# A minibinder against a Chloroflexota flavin-nucleotide-binding protein

The target is a flavin-nucleotide-binding protein from Chloroflexota, possibly a single domain of it. Its site consists largely of β-strands, with exposed backbone edges and hydrophobic patches bordered by charged residues.

Target sequence: MHESEPRAIPTAFVRIENEFFIHGSRVAGNIKALASGIMACISVTRLDGLVLARSGFNHSMNYRSVIIYGSGTKVDSNEEKLPILNAFIDHLIPGRSDDGLKPISKQNLIDTTLIKYPLNEVSAKIRTGHPNDENDDYNLPVWAGIIPILRQFGDPITDPKMRFPTAVPDYVKTYQK

Starting binder: GFDFDPTSDDDGNRAFITDRDKALEILASILEDDPAATATIFWDEDSEDLDPEEVRRRLERFARRVFLFLDGFFIND

Folding the sequences together gives this model.
């Protein structure tokens, strides 16, 4: 009798239409398990704020959380894998894959397992807005409200190993600004 | 603002969205806000228990616990 061991990994992903893709090393045990078609639960969550209530118990967060249920299938053909792997780059930074990168090689494709999950069973939970307290607690003079969580991308830092005086590309300079 | 799923029991600040297309709009909003967003993938490596419905129930229970953490509280003393 084997003992059950729940597993969790953080991973990058890309969504293309109604499909969800992850990738990893062909020899990684976690990737092999997921590629076998084992049922998985995928969570994508972002915190949007701290919610400070009058009651200690009613402190909370604002958030957006998505849950996907399903089993993955391995993408078998290198011809299919290549555009999806390039999509990981371009969904992160639009325009990057067209800027003269060294192409993803055949050996890169062989060494990488790409797993597809259908976006068929998807649910979400969200919270927005202000603290919610019992009516009598509004008589407390303690401050209550929201501390929003903001995300910023910093200024680009050029690799000190650059051999040419290539300017920071416009798509990098303006990234998320 | 985002419209609530009318089947949600939340108090107007929370929504549990079971409609696939509305949930996918939430995923899109996360990616618009943070293109570097990561996922966490959960699974249960149980070689003796091959019943997919039991595996699904375990994963659903775990996912509901994640939602409970998001509804948790800070001890603010």

The 77-residue binder pairs its first strand with target Ala124 and Ile126, and its second with target Arg7, Ile9, Thr11, Cys41 and Ser43. Two binder helices cover neighboring surfaces. All structures and changes in binding here are computed, and none is confirmed by measurement. Each variant is built on, and compared with, the best design so far, the incumbent.

## p.Thr38Glu/Thr40Gln/Trp43Tyr

Our model suggests that p.Thr38Glu/Thr40Gln/Trp43Tyr leaves recognition of the target about the same. In the second strand, Tyr43 retains most of tryptophan's contacts, trading target Ala40 for Ala33, so a smaller ring seems sufficient. Gln40 reaches target Pro10, while Glu38 only grazes target Thr11. The starting design remains the incumbent.

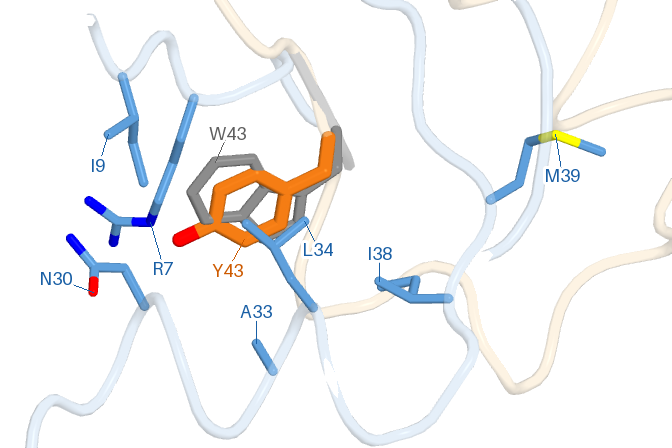
Here p.Trp43Tyr lies near target Arg7, Ile9 and Leu34, with the old side chain gray, the new one orange and target residues blue. Only one of the repeated predictions is pictured each time, with dashes for its possible hydrogen bonds; the description keeps to bonds found in a majority of the models.

## p.Leu24Phe/Asp34Glu/Ala39Tyr

On this prediction, p.Leu24Phe/Asp34Glu/Ala39Tyr would make binding weaker. Phe24 keeps leucine's partners, but loop residue Glu34 bridges only to target Arg151, losing Arg46. Tyr39 extends to target Ile42 and Val44, and binder Leu27 loses its hold on that valine. Crowding is plausible, though no substitution is isolated. The set is dropped.

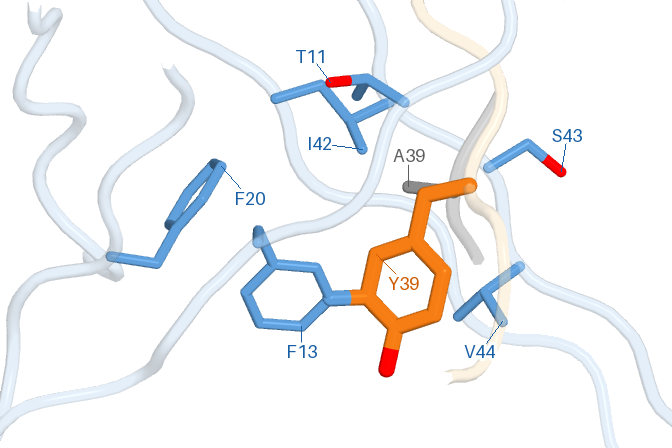
The p.Ala39Tyr substitution beside target Phe13, Ile42 and Val44.

## p.Phe67Met/Asn76Tyr

Carrying p.Phe67Met/Asn76Tyr, the binder is essentially unchanged in predicted binding. In the second helix, flexible, nonpolar Met67 covers target Ser65, Ile67 and Lys125, as phenylalanine does. Tyr76 finds target Phe57 without evident benefit. Neither is kept.

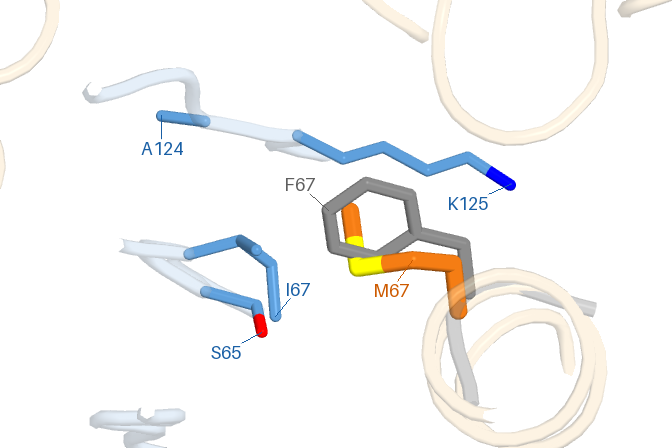
The p.Phe67Met substitution near target Ser65, Ile67 and Lys125.

## p.Ala15Ile/Gly72Ser

The p.Ala15Ile/Gly72Ser variant is expected to grip the target about as firmly as the incumbent. Ile15, in the first strand, keeps alanine's backbone hydrogen bond and contact with target Ile126, gaining no new partner. Ser72 merely brushes the surface around target His59. The incumbent stands.

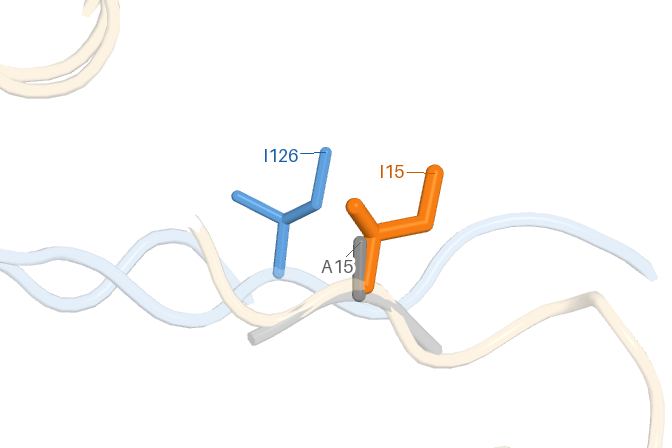
The p.Ala15Ile substitution next to target Ile126.

## p.Ile30Ala/Asp34Ser/Phe74Tyr

Our model suggests that p.Ile30Ala/Asp34Ser/Phe74Tyr hinders recognition. In the first helix, Ala30 gives up isoleucine's packing against target Val44, Arg46 and Arg64, and Ser34 forfeits the salt bridges to target Arg46 and Arg151. Backbone hydrogen bonds to that Arg46 apparently cannot replace the lost bulk and charge. Tyr74 makes no lasting contact. The set is discarded.

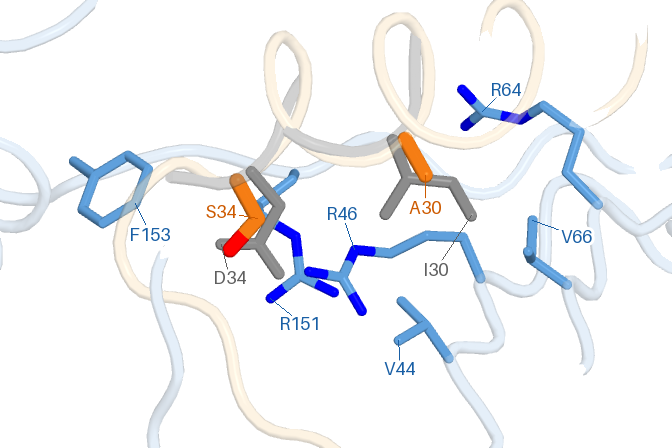
The p.Ile30Ala/Asp34Ser pair near target Val44, Arg46, Arg64 and Arg151.

## p.Arg14His/Trp43Tyr/Ser47Ala

On this prediction, p.Arg14His/Trp43Tyr/Ser47Ala would make little difference to binding. His14 still rests against target Arg127 and removes a pairing of like charges, with no visible reward. Tyr43 again covers tryptophan's patch, and position 47 stays off the target. Nothing is carried forward.

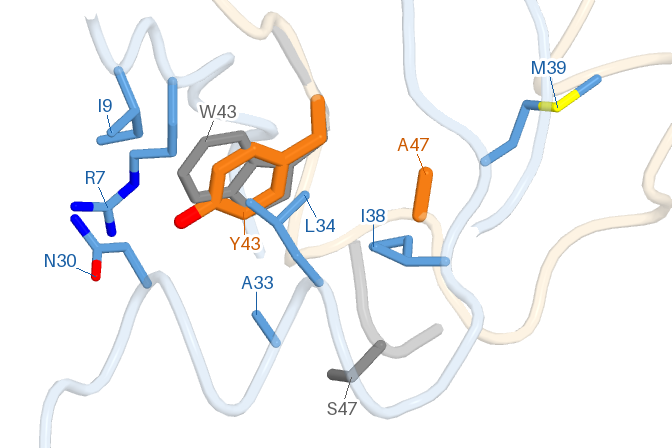
The p.Trp43Tyr/Ser47Ala pair, with target Arg7, Ile9, Leu34 and Ile38.

## p.Phe42Ser/Phe67His

With p.Phe42Ser/Phe67His, modelled binding is level with the incumbent's. Ser42 loses the ring's contacts with target Ala8 and Cys41 but keeps the backbone bond to the latter, which may be what matters here. His67 hydrogen-bonds to target Ser65 and still meets Ile67 and Lys125. The incumbent stays.

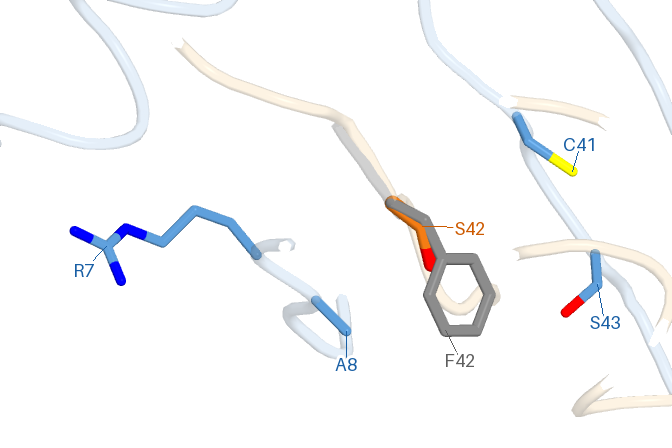
The p.Phe42Ser substitution beside target Ala8 and Cys41.

## p.Ile17Asn/Ala39Glu

The p.Ile17Asn/Ala39Glu variant is predicted to grip the target far less firmly. Both positions keep their strand pairing, but Asn17 loses isoleucine's packing against target Ala124 and Ile126. Glu39 puts a carboxylate against target Phe13 and Val44, and binder Leu27 loses contact with that phenylalanine. Polar groups in hydrophobic surroundings are the likely cost, though either substitution could dominate. Both are rejected.

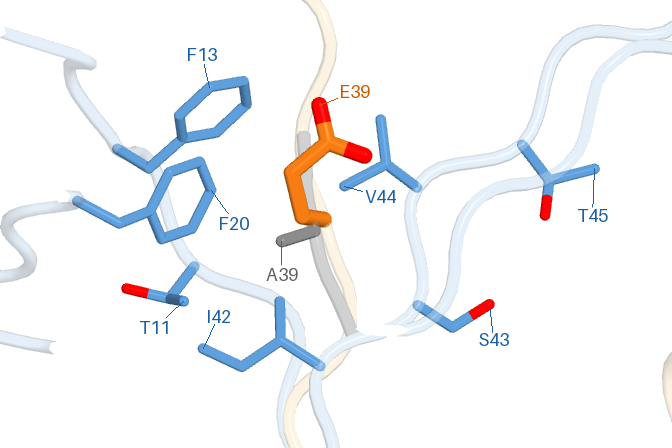
The p.Ala39Glu substitution near target Thr11, Phe13 and Val44.

## p.Ile26Val/Trp43Tyr/Ser47Ala

Our model suggests that p.Ile26Val/Trp43Tyr/Ser47Ala scarcely affects recognition. Val26, in the first helix, is shorter than isoleucine yet still reaches target Arg64, Val66, Ala124 and Ile126. Tyr43 and Ala47 behave much as before. The incumbent is retained.

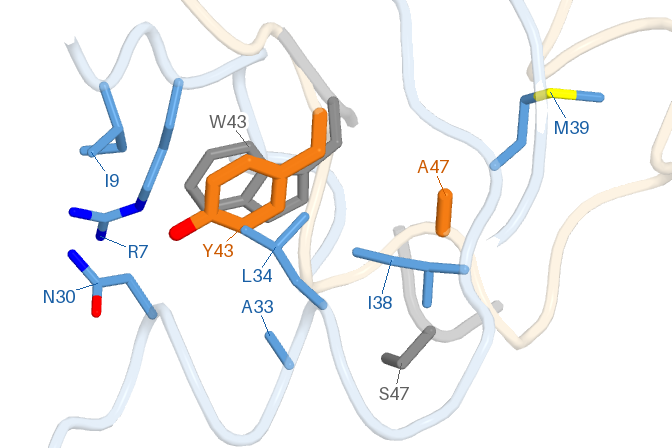
The p.Trp43Tyr/Ser47Ala pair, with target Ile9, Asn30, Ala33 and Leu34.

## p.Ser29Arg/Leu59Phe/Ala63Ser

On this prediction, p.Ser29Arg/Leu59Phe/Ala63Ser would leave binding much as it is. Arg29 loses serine's hydrogen bonds to target Arg64. In the second helix, Phe59 exchanges target Met39 and Ala40 for Tyr69, which Ser63 relinquishes. These shifts may offset one another, and none is adopted.

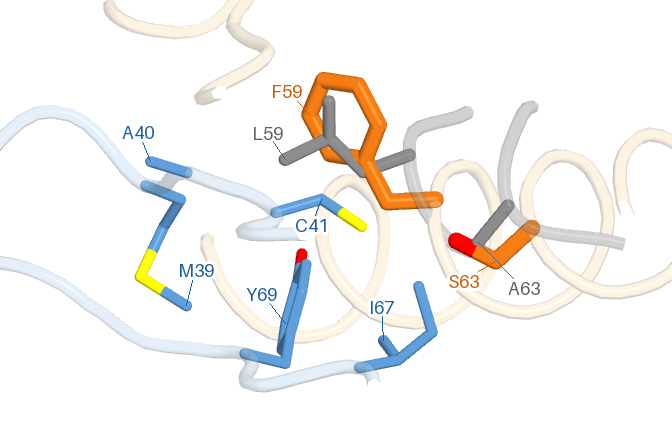
The p.Leu59Phe/Ala63Ser pair near target Cys41, Ile67 and Tyr69.

## p.Ile26Thr/Arg56Ala/Leu70Lys

Carrying p.Ile26Thr/Arg56Ala/Leu70Lys, the binder is about equal to the incumbent in computed binding. Thr26, β-branched like isoleucine, keeps the same partners. Ala56 loses the salt bridge to target Glu121, and Lys70 lets go of target Thr45 and Tyr63, suggesting that these second-helix contacts are dispensable. The incumbent holds.

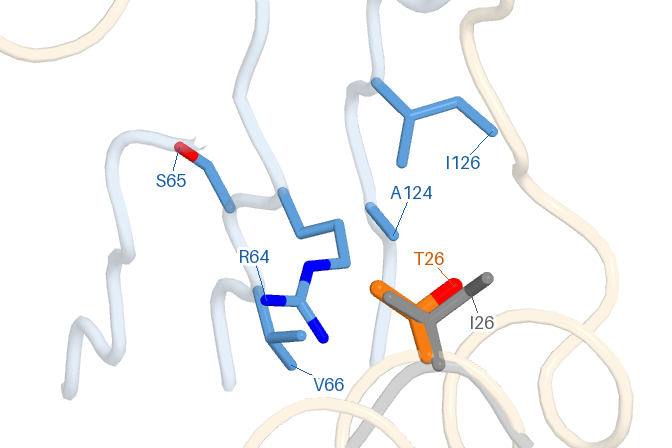
The p.Ile26Thr substitution among target Arg64, Val66, Ala124 and Ile126.

## p.Arg14Gln/Ala15Gln/Ile30Val

The p.Arg14Gln/Ala15Gln/Ile30Val variant is expected to hold the target about as tightly. Gln14 and Gln15 preserve the contacts with target Arg127 and Ile126, so this stretch of strand seems permissive. Val30 loses target Val44 but, unlike alanine, still leans on Arg46 and Arg64. The set is not kept.

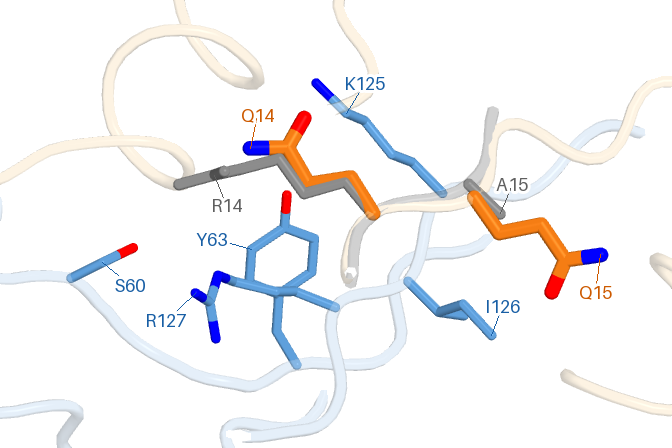
The p.Arg14Gln/Ala15Gln pair beside target Ile126 and Arg127.

## p.Thr40Ile/Asp71Val

Our model suggests that p.Thr40Ile/Asp71Val enhances recognition. Ile40 keeps the backbone bond to target Ser43 without adding a partner. Val71, late in the second helix, exchanges aspartate's hydrogen bond to target Tyr63 and salt bridge to Lys125 for contact with target Leu47. A nonpolar group may suit this spot because it is cheaper to strip of water than a carboxylate, but the two effects cannot be separated. This variant becomes the incumbent.

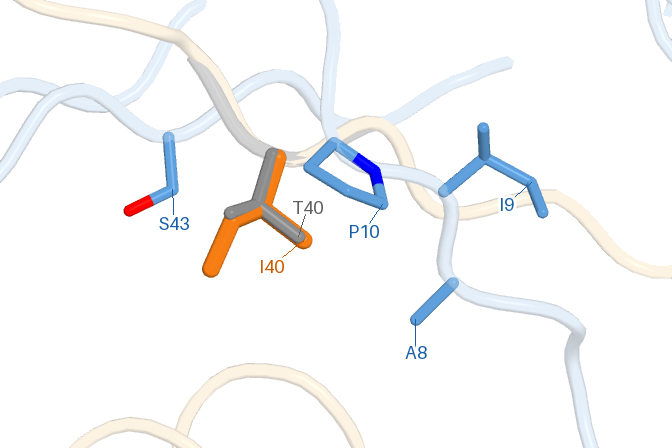
The p.Thr40Ile substitution near target Pro10 and Ser43.

## p.Ala15Ile/Phe42Ala/Glu45Pro

On this prediction, p.Ala15Ile/Phe42Ala/Glu45Pro would make binding stronger. Ile15 stays against target Ile126, and Ala42 keeps its contact with target Ala8 and backbone bond to Cys41. Pro45 gives up a salt bridge to target Arg7 but still touches it. Nearby, binder Ile41 gains target Ile9, Ala40 and Tyr117 while losing Ile22. Less bulk and a stiffer loop may let the second strand seat better, although no single substitution can be credited. All three enter the new incumbent.

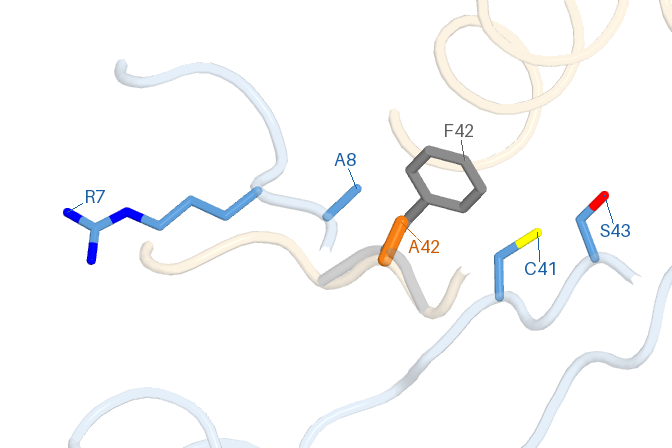
The p.Phe42Ala substitution beside target Ala8 and Cys41.

## p.Thr18Ser/Ile41Val

With p.Thr18Ser/Ile41Val, predicted binding is much the same as the incumbent's. Ser18, like threonine, only skims target Val122 and Ser123. Val41 retains target Leu34, Ile42 and the backbone bond to Ile9, but withdraws from Thr11, Ala40 and Tyr117. The contacts do not explain why this costs so little. Neither is kept.

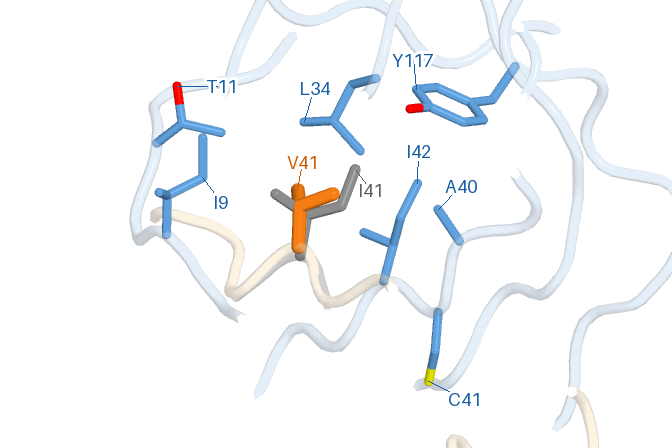
The p.Ile41Val substitution among target Ile9, Leu34, Ile42 and Tyr117.

## p.Asp11Ser/Phe67Leu/Val71Asn

The p.Asp11Ser/Phe67Leu/Val71Asn variant is modelled to grip the target less firmly. Ser11 preserves the hydrogen bond to target Asn132. Leu67 keeps target Lys125 but loses Tyr63 and Ser65, while Asn71 abandons target Leu47 and hydrogen-bonds to Tyr63. That fits a preference for nonpolar contact at position 71, without proving it. The set is dropped.

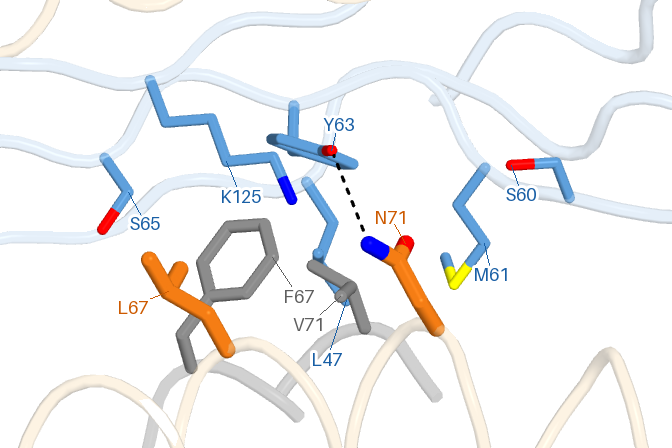
The p.Phe67Leu/Val71Asn pair near target Leu47, Tyr63, Ser65 and Lys125.

## p.Leu59Arg/Phe67Ile/Val71Trp

Our model suggests that p.Leu59Arg/Phe67Ile/Val71Trp impairs recognition. Arg59 gains a salt bridge to target Glu121 but loses Pro6 and Ala40. Ile67 is left with only a glancing contact, and Trp71 leaves target Leu47 for Ser65, Ile67, Ala124 and Lys125. The second helix appears to shift, perhaps to accommodate the large ring. The incumbent stands.

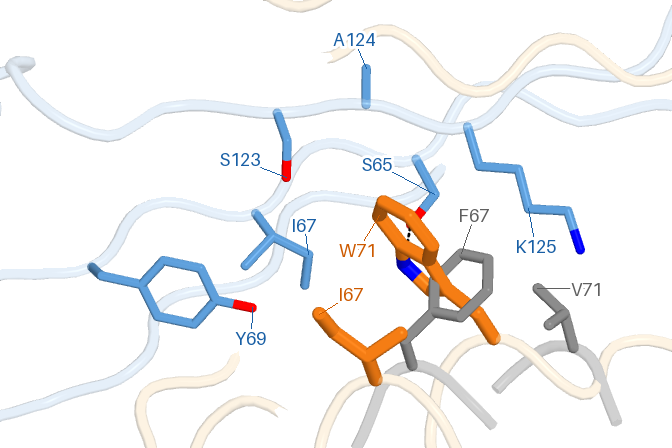
The p.Phe67Ile/Val71Trp pair near target Ser65, Ile67 and Lys125, with the old binder laid onto the new pose.

## p.Ala23Ile/Ser29Glu

On this prediction, p.Ala23Ile/Ser29Glu would weaken binding. Ile23 adds target Val66 and Ala124 to alanine's partners, but binder Ile26 loses that Ala124 and binder Leu24 loses target Val122. Glu29 drops the hydrogen bonds to target Arg64 and forms no salt bridge. Since Arg29 lost those bonds without obvious harm, crowding at position 23 is the likelier cause. Both are rejected.

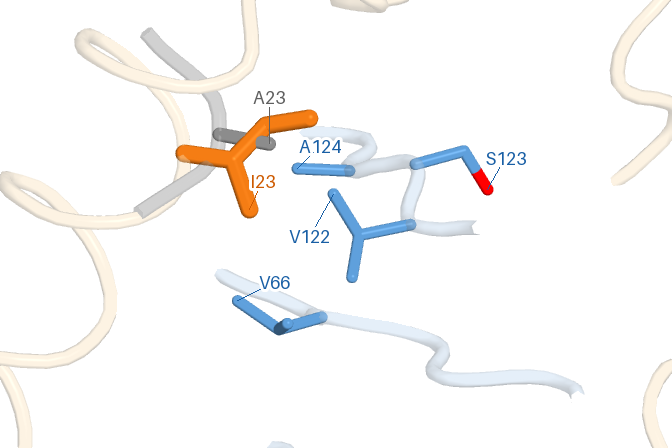
The p.Ala23Ile substitution among target Val66, Val122, Ser123 and Ala124.

## The final design

The best design carries p.Ala15Ile/Thr40Ile/Phe42Ala/Glu45Pro/Asp71Val. It is predicted to bind far better than the starting design, with a confidently modelled interface.

Final binder: GFDFDPTSDDDGNRIFITDRDKALEILASILEDDPAATAIIAWDPDSEDLDPEEVRRRLERFARRVFLFLVGFFIND

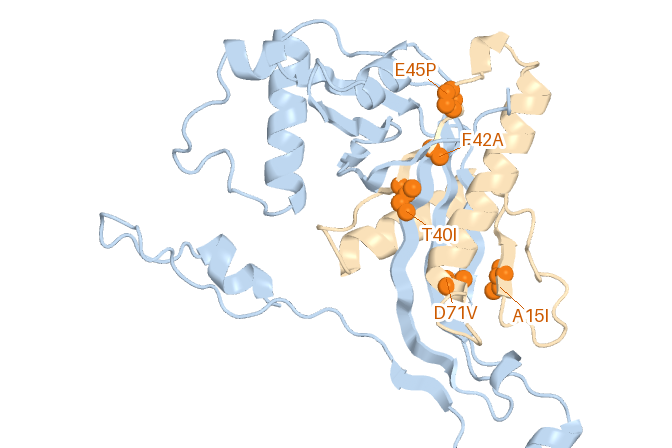
The whole final complex, with the target pale blue, the binder pale orange and side chains that differ from the start as orange spheres.

## What this target wants from a binder

The predictions favor keeping both sets of strand pairings: binder positions 15 and 17 with target Ile126 and Ala124, and binder positions 39 to 43 with target Arg7, Ile9, Thr11, Cys41 and Ser43. Because substitutions come in groups, the side-chain preferences are inferences.

Along the binder's strands, the model favors hydrophobic Ile17, small Ala39, isoleucine or valine at 41, and an aromatic ring at 43 against target Ile9, Leu34 and Ile38. Isoleucine at 15 and 40, alanine at 42 and proline at 45 accompany the predicted gains.

The first helix appears to need a small residue at binder position 23 and branched ones at 26 and 30, facing the surface around target Val44, Arg64 and Val66. Binder Asp34 is worth keeping near target Arg151. In the second helix, the predictions favor compact, nonpolar Val71 against target Leu47, while binder position 67 accepts phenylalanine, methionine or histidine.

The substitutions to avoid are those seen in variants predicted to bind less well: a polar residue at binder position 17, bulk or charge at 39, bulk at 23, alanine at 30, replacement of Asp34, leucine or isoleucine at 67, and asparagine or tryptophan at 71. Close nonpolar fit around intact strand pairing seems to count for more here than extra salt bridges.